# Fitting a helical minibinder to a DUF1643 protein

The target was a DUF1643 domain-containing protein from Cyanobacteriota. Its binding site comprised a short strand and neighbouring loops, which presented backbone groups alongside nonpolar and polar side chains.

Target sequence: MTTEGLDSRNDESVDSPDKALLTIVTNSQDGSATFDMSYQYRYCLTHTWQTLDQPIRQVTFIMLNPSTADAATDDPTIRACSQFAKRWGYNHLTIVNLFAYRTSQPSNLIKAANPIGQGNDSYLLKATETADQVILAWGNWGNLSNRAQTVVDLLAPYHHKLYYLVRNRSGHPRHPLYIKRTTQPKPWR

Starting binder sequence: SSKELYNQMMDQLIAKNPKFADKNTPKSKELRRLVKEYADMIDSGKLTAKEMASKGKEVEKVAA

Co-folded model of the target and the binder:
Amino acid sequence: MTTEGLDSRNDESVDSPDKALLTIVTNSQDGSATFDMSYQYRYCLTHTWQTLDQPIRQVTFIMLNPSTADAATDDPTIRACSQFAKRWGYNHLTIVNLFAYRTSQPSNLIKAANPIGQGNDSYLLKATETADQVILAWGNWGNLSNRAQTVVDLLAPYHHKLYYLVRNRSGHPRHPLYIKRTTQPKPWR
Amino acid sequence: SSKELYNQMMDQLIAKNPKFADKNTPKSKELRRLVKEYADMIDSGKLTAKEMASKGKEVEKVAA
């Protein structure tokens, strides 16, 4: 194989235009999160719960952006996603976002110089590729900078995995926090 | 752990700028001090996002 193939101890980050995309991975017993060096961006968060019957069954949620007010295991949004995941029989949850920029106020995404975050599309692609099902849940702000449509186009090879729980009147998929936990996913189309 | 975070960060910073492999330069000493402080802050798990972003920017500035 090529030297690049041998360098496959390389990960997705080797092909990033700038491996200067420096990241911090925090690990816990139940999962991990990946941030940029400034902690201003969170690219990915995972939780895993396994049973003796152990193939990984992964659901991915794609939301708007990460909050700054997170204790990762106690964040109400992460708890809601975990409850859905467990109800549907998944043992692995991945959370990725349209914008990796951490803020508790979505209006701050307008003011940020780069709200998407360098390399965020690679995390979206990987999280979708490895998922058994993807739940779109970014809310009305997903229209910012045409980002929702750009991500749907990026994920076109995986369109058969894309689902939502509830559509807002805008047509955008609703954030999961206050959706009834018995709600079943519907194909995005 | 704090030590794992420190090593994780320093390995990446050295890969980006090999000058920091030399532990004896004043800039490398400053960077290592800041990265250790930052790793300790992250590992404590109790700091605000504002506090961590401020320290993270300080690290990036010195590493530039």

All structures and outcomes described here were predicted by computer, and none was measured in an experiment.

The 64-residue binder met the site with three helices. Helix 1 lay against the target strand around Thr23 to Val25, helix 2 touched target Ile24, Met37 and Tyr39, and helix 3 reached along the loops to target Thr68. Each step applied one or two edits to the baseline, meaning the best binder design up to that point.

## The loop around target Met37 and Tyr39

Step 1 was p.Glu60Leu, in helix 3, where the glutamate had rested on target Met37, close to the like charge of target Asp36. The variant outperformed the starting design in silico by a wide margin and became the baseline. Leu60 contacted target Met37 and Ser38, and the binder shifted, bringing its Gln12 against Met37 and giving its Tyr38 a hydrogen bond to the Ser38 backbone. Leucine probably relieved charge repulsion while offering the methionine a nonpolar partner.

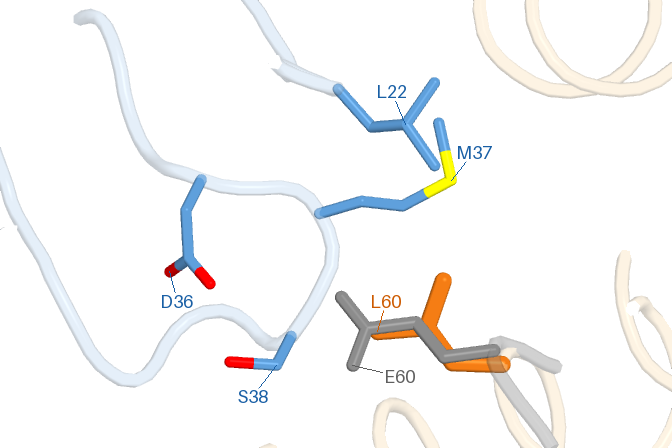
The edit p.Glu60Leu near target Asp36, Met37 and Ser38, with the old side chain in gray, the new in orange and target residues in blue. Throughout, dashed lines are the polar contacts of just the one model drawn; the description keeps to bonds found in a majority of the models.

Step 2 was p.Tyr38Phe/p.Met52Lys. In helix 2, Tyr38 had touched target Ile24 and hydrogen-bonded to the backbone of target Met37 and Ser38; in helix 3, Met52 had leaned on target Tyr39. The pair was expected to help, and both edits were kept. Phe38 nestled among target Ile24, Met37 and Tyr39, while Lys52 retained the Tyr39 contact and formed a salt bridge with target Asp70. Either nonpolar packing or charge pairing could have supplied the gain.

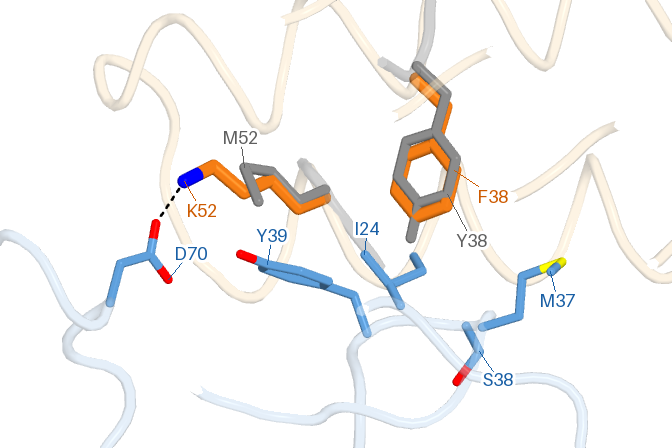
The edits p.Tyr38Phe/p.Met52Lys with target Ile24, Met37, Tyr39 and Asp70.

Step 3, p.Met9Arg/p.Ala53Ser, replaced a helix 1 methionine lying on target Ile24 and Met37, and a helix 3 alanine touching target Gln40. It badly underperformed in silico and was dropped. The binder could not be placed reliably on the target. Forcing a charged arginine into a nonpolar patch was a plausible cause, although the serine may have contributed.

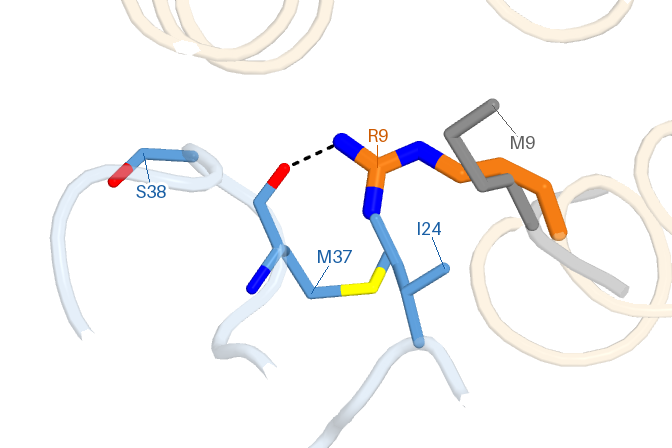
The edit p.Met9Arg beside target Ile24, Met37 and Ser38.

In step 4, p.Ile42Met changed a helix 2 residue that sat against target Tyr39. The edit was expected to hurt greatly, so isoleucine stayed. Met42 still reached Tyr39. Elsewhere, binder Leu5 met target Ile24 and binder Lys57 hydrogen-bonded to target Gln40, while binder Gln8 lost its packing against target Val25. These contacts did not explain so large a decline; the stiffer, branched isoleucine may have supported the interface better.

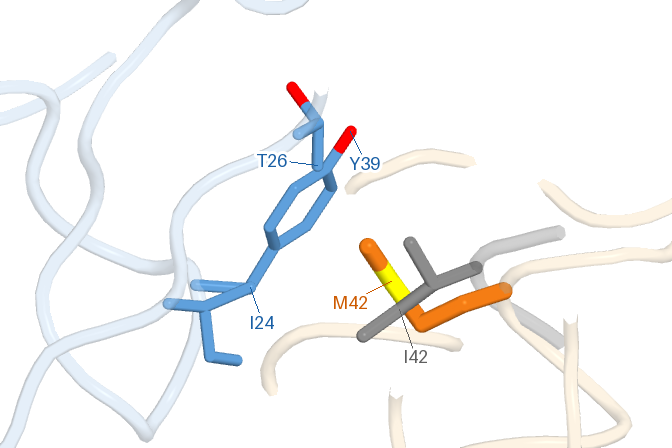
The edit p.Ile42Met with target Ile24, Thr26 and Tyr39.

Step 5 introduced p.Ala49Tyr in helix 3, where alanine had touched target Thr68. This design underperformed the baseline in silico and was set aside. Tyr49 spread across target Tyr39, Thr68 and Arg102 and hydrogen-bonded to target Gln40, but binder Ala53 lost contact with Gln40. The large ring may have made its contacts at the expense of its small neighbour.

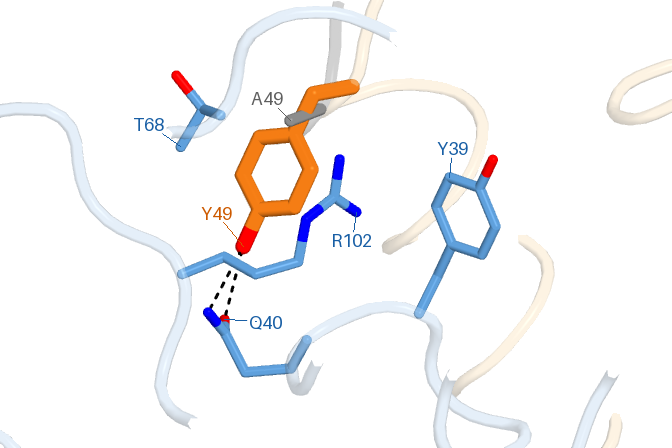
The edit p.Ala49Tyr among target Tyr39, Gln40, Thr68 and Arg102.

Step 6, p.Phe38Trp, enlarged the ring that lay among target Ile24, Met37 and Tyr39. In silico it underperformed severely, and phenylalanine was retained. Trp38 touched Ile24 and Met37 and hydrogen-bonded to the Met37 backbone, but no longer reached Tyr39. The binder moved, and its Gln8, Met9 and Gln12 lost packing against target Val25, Ile24 and Met37, respectively. Despite new contacts elsewhere, the indole seemed too bulky to leave helix 1 seated as before.

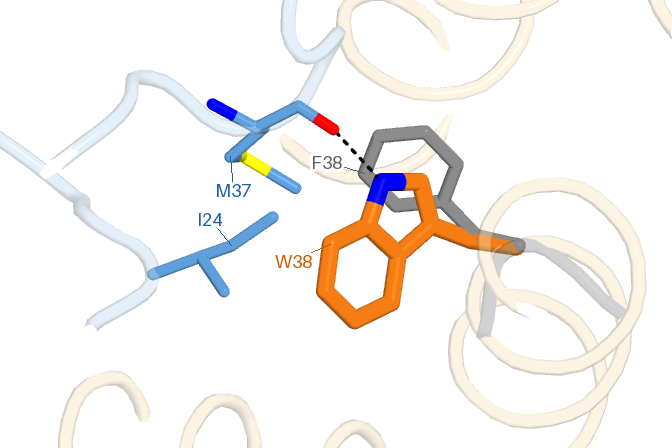
The edit p.Phe38Trp with target Ile24 and Met37, the old binder superimposed on the new pose.

## The target strand and the flanking loops

Step 7 was p.Lys16Tyr/p.Lys52Gln. Lys16, in helix 1, had touched target Leu22, and Lys52 had engaged target Tyr39 and Asp70. Together the edits were expected to hurt considerably, and neither was kept. Tyr16 contacted target Ser16, Lys19 and Leu22, while Gln52 stayed on Tyr39 without the salt bridge. The lost charge pairing may have mattered, but its effect could not be separated from that of the tyrosine.

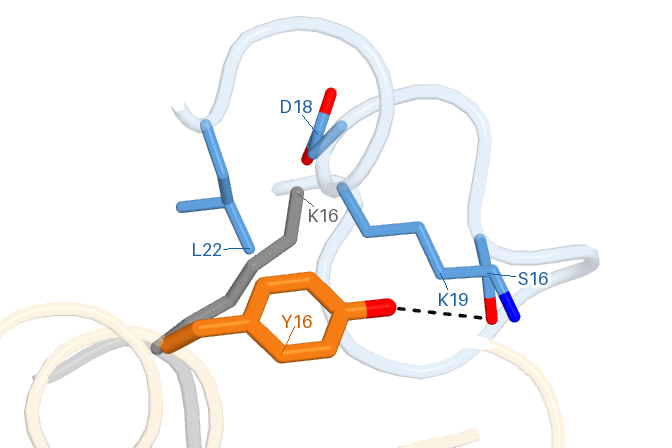
The edit p.Lys16Tyr near target Ser16, Lys19 and Leu22, the old binder superimposed on the new pose.

Step 8, p.Ala15Lys, altered a helix 1 position with no persistent target contact. The variant was about level with the baseline in silico and was not adopted. Lysine found no lasting partner either, which probably explained the indifference.

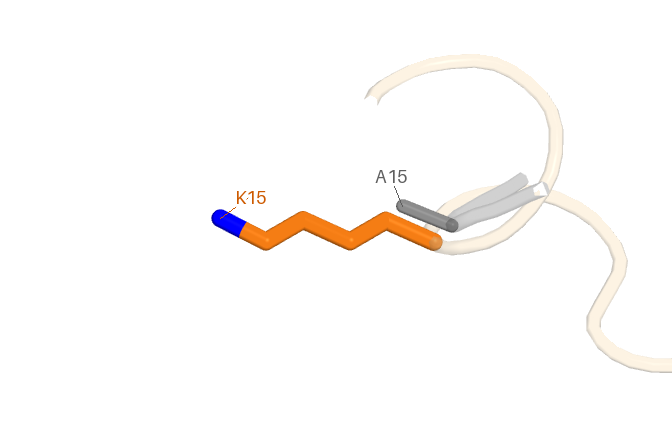
The edit p.Ala15Lys, with no target residue near enough to be drawn.

In step 9 the edits were p.Gln8Phe/p.Gly56Thr. Gln8 had lain against target Val25 and hydrogen-bonded to its backbone, whereas Gly56, in helix 3, had only grazed target Met37 and Ser38. The design underperformed heavily in silico and was discarded. No dependable bound arrangement emerged. A phenylalanine side chain could not supply that hydrogen bond, and threonine might have crowded the loop, so either edit could have been responsible.

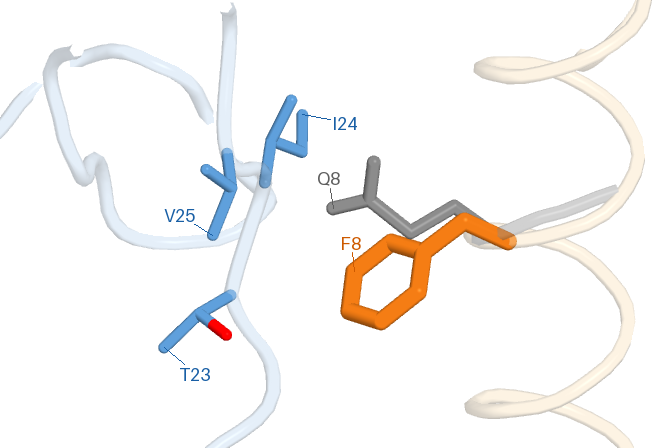
The edit p.Gln8Phe with target Thr23, Ile24 and Val25, the variant overlaid on the earlier design's pose.

Step 10, p.Lys52Leu/p.Lys57Leu, exchanged two helix 3 lysines. The first had contacted target Tyr39 and Asp70, and the second had brushed target Ser38 and Gln40. This exchange was expected to hurt, and both lysines remained. Leu52 rested on Tyr39 and Leu57 on Ser38, but the salt bridge disappeared, as did the packing of binder Gln8 against target Val25. Charged side chains possibly suited this partly polar surface better.

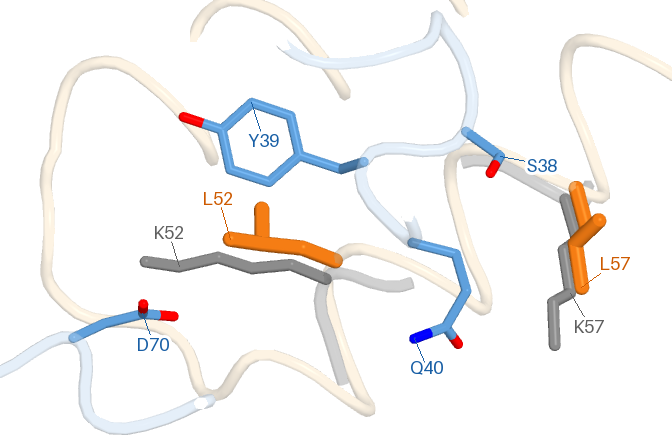
The edits p.Lys52Leu/p.Lys57Leu with target Ser38, Tyr39, Gln40 and Asp70.

Step 11 applied p.Met9Val/p.Ala53Pro to the methionine on target Ile24 and Met37 and the alanine on target Gln40. The variant greatly underperformed in silico, leaving the baseline unchanged. Its position on the target was uncertain. Valine may have been too short to span the nonpolar patch, and proline, lacking a backbone amide hydrogen, may have distorted helix 3.

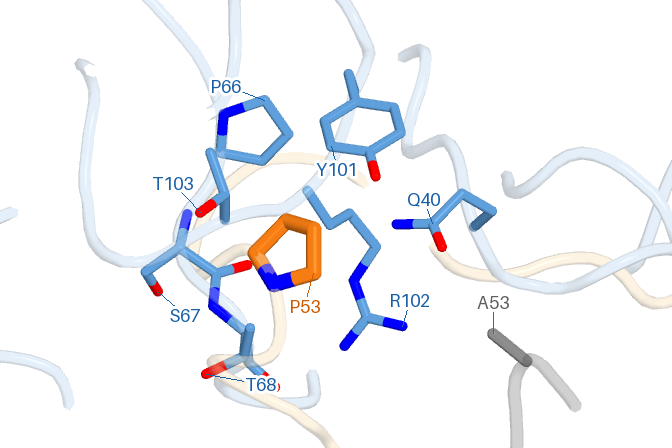
The edit p.Ala53Pro near target Gln40, Thr68 and Arg102, the variant overlaid on the earlier design's pose.

## The surface from target Gln40 to Thr23

Step 12, p.Ala49Tyr/p.Ala53Val, replaced the alanines touching target Thr68 and Gln40, respectively. It outperformed the baseline in silico, and both edits were carried forward. Tyr49 lay against target Thr68 and Arg102 and hydrogen-bonded to Gln40 and the Arg102 backbone. Val53 contacted target Tyr39 and Gln40, and binder Ile42 regained contact with target Ile24.

This design differed from that of step 5 only at binder position 53, so valine was expected to help when Tyr49 was present, probably by reaching a surface that alanine no longer touched. Valine was never tried without the tyrosine, whose own contribution therefore remained open.

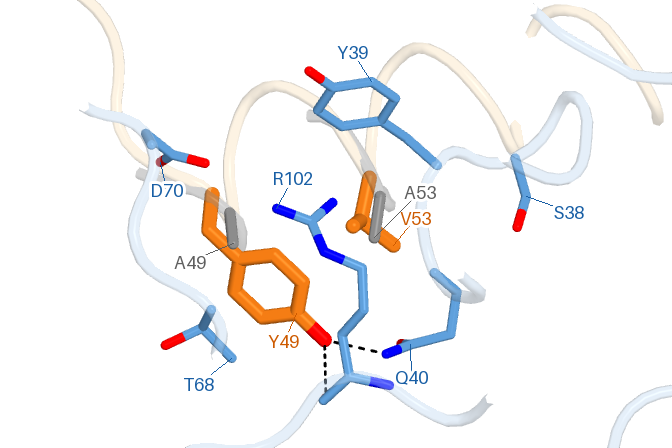
The edits p.Ala49Tyr/p.Ala53Val with target Tyr39, Gln40, Thr68 and Arg102.

Step 13 was p.Gln12Met/p.Phe38Gly. Gln12 had hydrogen-bonded to the backbone of target Thr23 and touched target Met37, and Phe38 had contacted target Ile24, Met37 and Tyr39. The combination was expected to hurt severely and was rejected. No trustworthy placement was found. Removing the amide, removing the ring or loosening helix 2 with glycine could each have played a part.

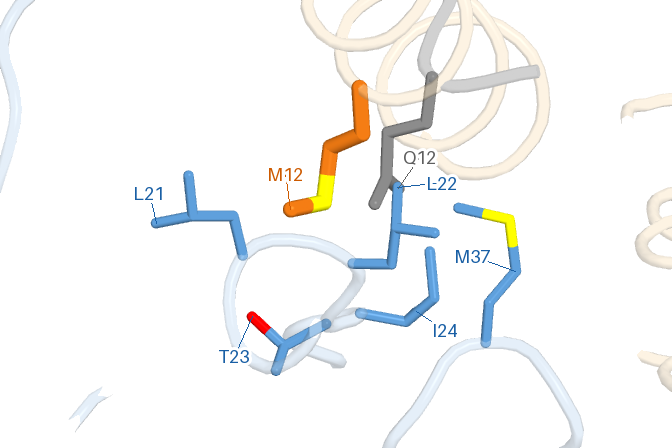
The edit p.Gln12Met with target Leu22, Thr23, Ile24 and Met37.

Step 14 tested p.Lys52Tyr/p.Val53Met. In this baseline, Lys52 rested on target Tyr39 without its earlier salt bridge, and Val53 touched target Tyr39 and Gln40. The result underperformed in silico by a large margin and was not retained. The complex was too uncertain for contacts to be assigned, but two bulky neighbours may have overfilled the space beside Tyr39.

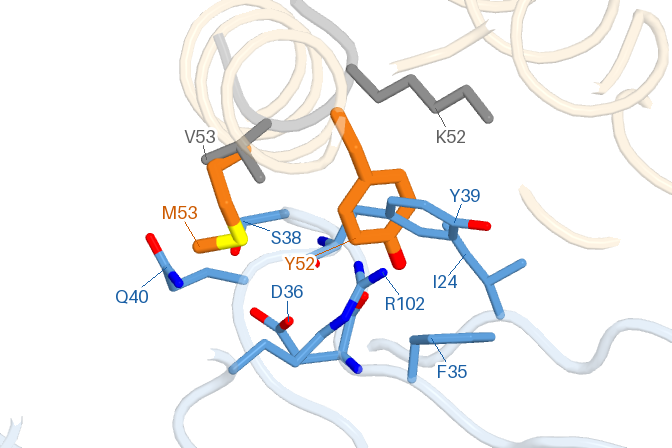
The edits p.Lys52Tyr/p.Val53Met near target Ser38, Tyr39 and Gln40, the variant overlaid on the earlier design's pose.

In step 15, p.Gln12Ile changed only the glutamine that engaged target Met37 and the backbone of target Thr23. It was expected to hurt greatly, so glutamine stayed. Ile12 touched target Leu21, Leu22 and Thr23 but made no hydrogen bond. Binder Gln8 also lost packing against target Val25, and binder Phe38 against target Ile24 and Met37. The amide's bond to the strand had probably helped to align the surrounding interface.

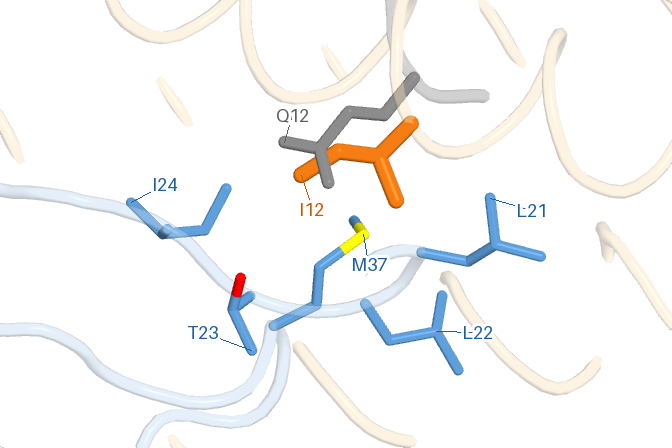
The edit p.Gln12Ile with target Leu21, Leu22, Thr23 and Met37.

Step 16 was p.Tyr49Glu/p.Val53Asn. The tyrosine had engaged target Gln40, Thr68 and Arg102, and the valine had sat on target Tyr39 and Gln40. In silico the pair underperformed sharply, and it was dropped. No reliable binding geometry was obtained. Although glutamate could in principle have paired with Arg102, the polar replacements probably sacrificed useful nonpolar surface.

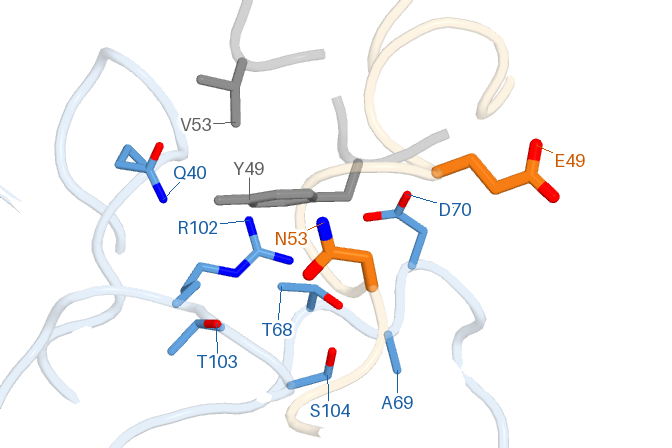
The edits p.Tyr49Glu/p.Val53Asn near target Gln40, Thr68, Asp70 and Arg102, the variant overlaid on the earlier design's pose.

Step 17, p.Val53Leu, lengthened the side chain facing target Tyr39 and Gln40. It was expected to make little difference, and valine was kept. Leu53 touched only Gln40, while binder Tyr49 picked up the Tyr39 contact and lost its hydrogen bond to the backbone of target Arg102. The two binder residues apparently could share this surface in more than one way, suggesting that this hydrogen bond was dispensable.

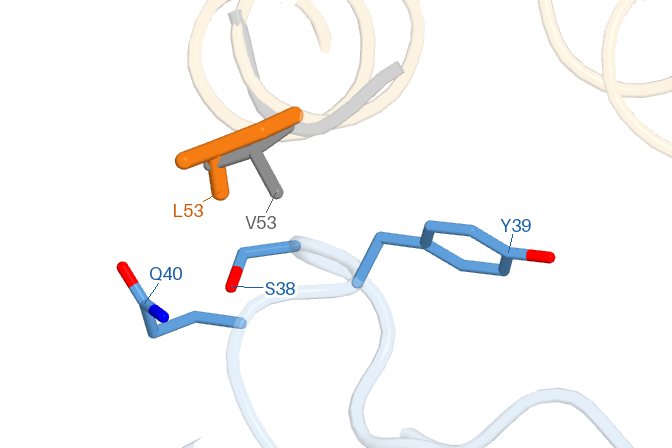
The edit p.Val53Leu with target Ser38, Tyr39 and Gln40.

## The whole interface

The best design came from step 12 and carried p.Tyr38Phe/p.Ala49Tyr/p.Met52Lys/p.Ala53Val/p.Glu60Leu. It far outperformed the starting binder in silico, and its interface was predicted with confidence.

Final binder sequence: SSKELYNQMMDQLIAKNPKFADKNTPKSKELRRLVKEFADMIDSGKLTYKEKVSKGKEVLKVAA

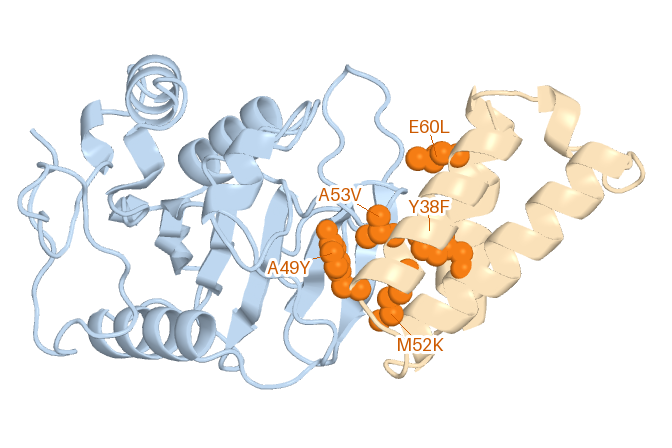
The final complex, with the target in pale blue, the binder in pale orange and side chains that differ from the start as orange spheres.

The predictions favored a closely fitted nonpolar surface over target Ile24, Met37 and Tyr39, supplied by binder Met9, Leu13, Phe38, Ile42 and Leu60. Single edits supported leucine over glutamate at position 60, phenylalanine over tryptophan at 38, and isoleucine over methionine at 42. Along the target strand, the preferred designs kept glutamines at binder positions 8 and 12 to hydrogen-bond with the backbone, with the clearer evidence for Gln12. In helix 3, Tyr49 was favored only alongside a medium-sized aliphatic residue at 53, either valine or leucine. Binder Lys52 also persisted, although it was never edited alone.

The changes to avoid, as predicted, were an acidic residue beside target Asp36, extra bulk at binder position 38 and loss of the amide at 12. Paired edits cautioned less specifically against a charged or short residue at binder position 9, proline at 53, added bulk at 52 and 53, and polar replacements at 49 and 53. New contacts often failed to compensate when an edit disturbed the fit of other interface residues.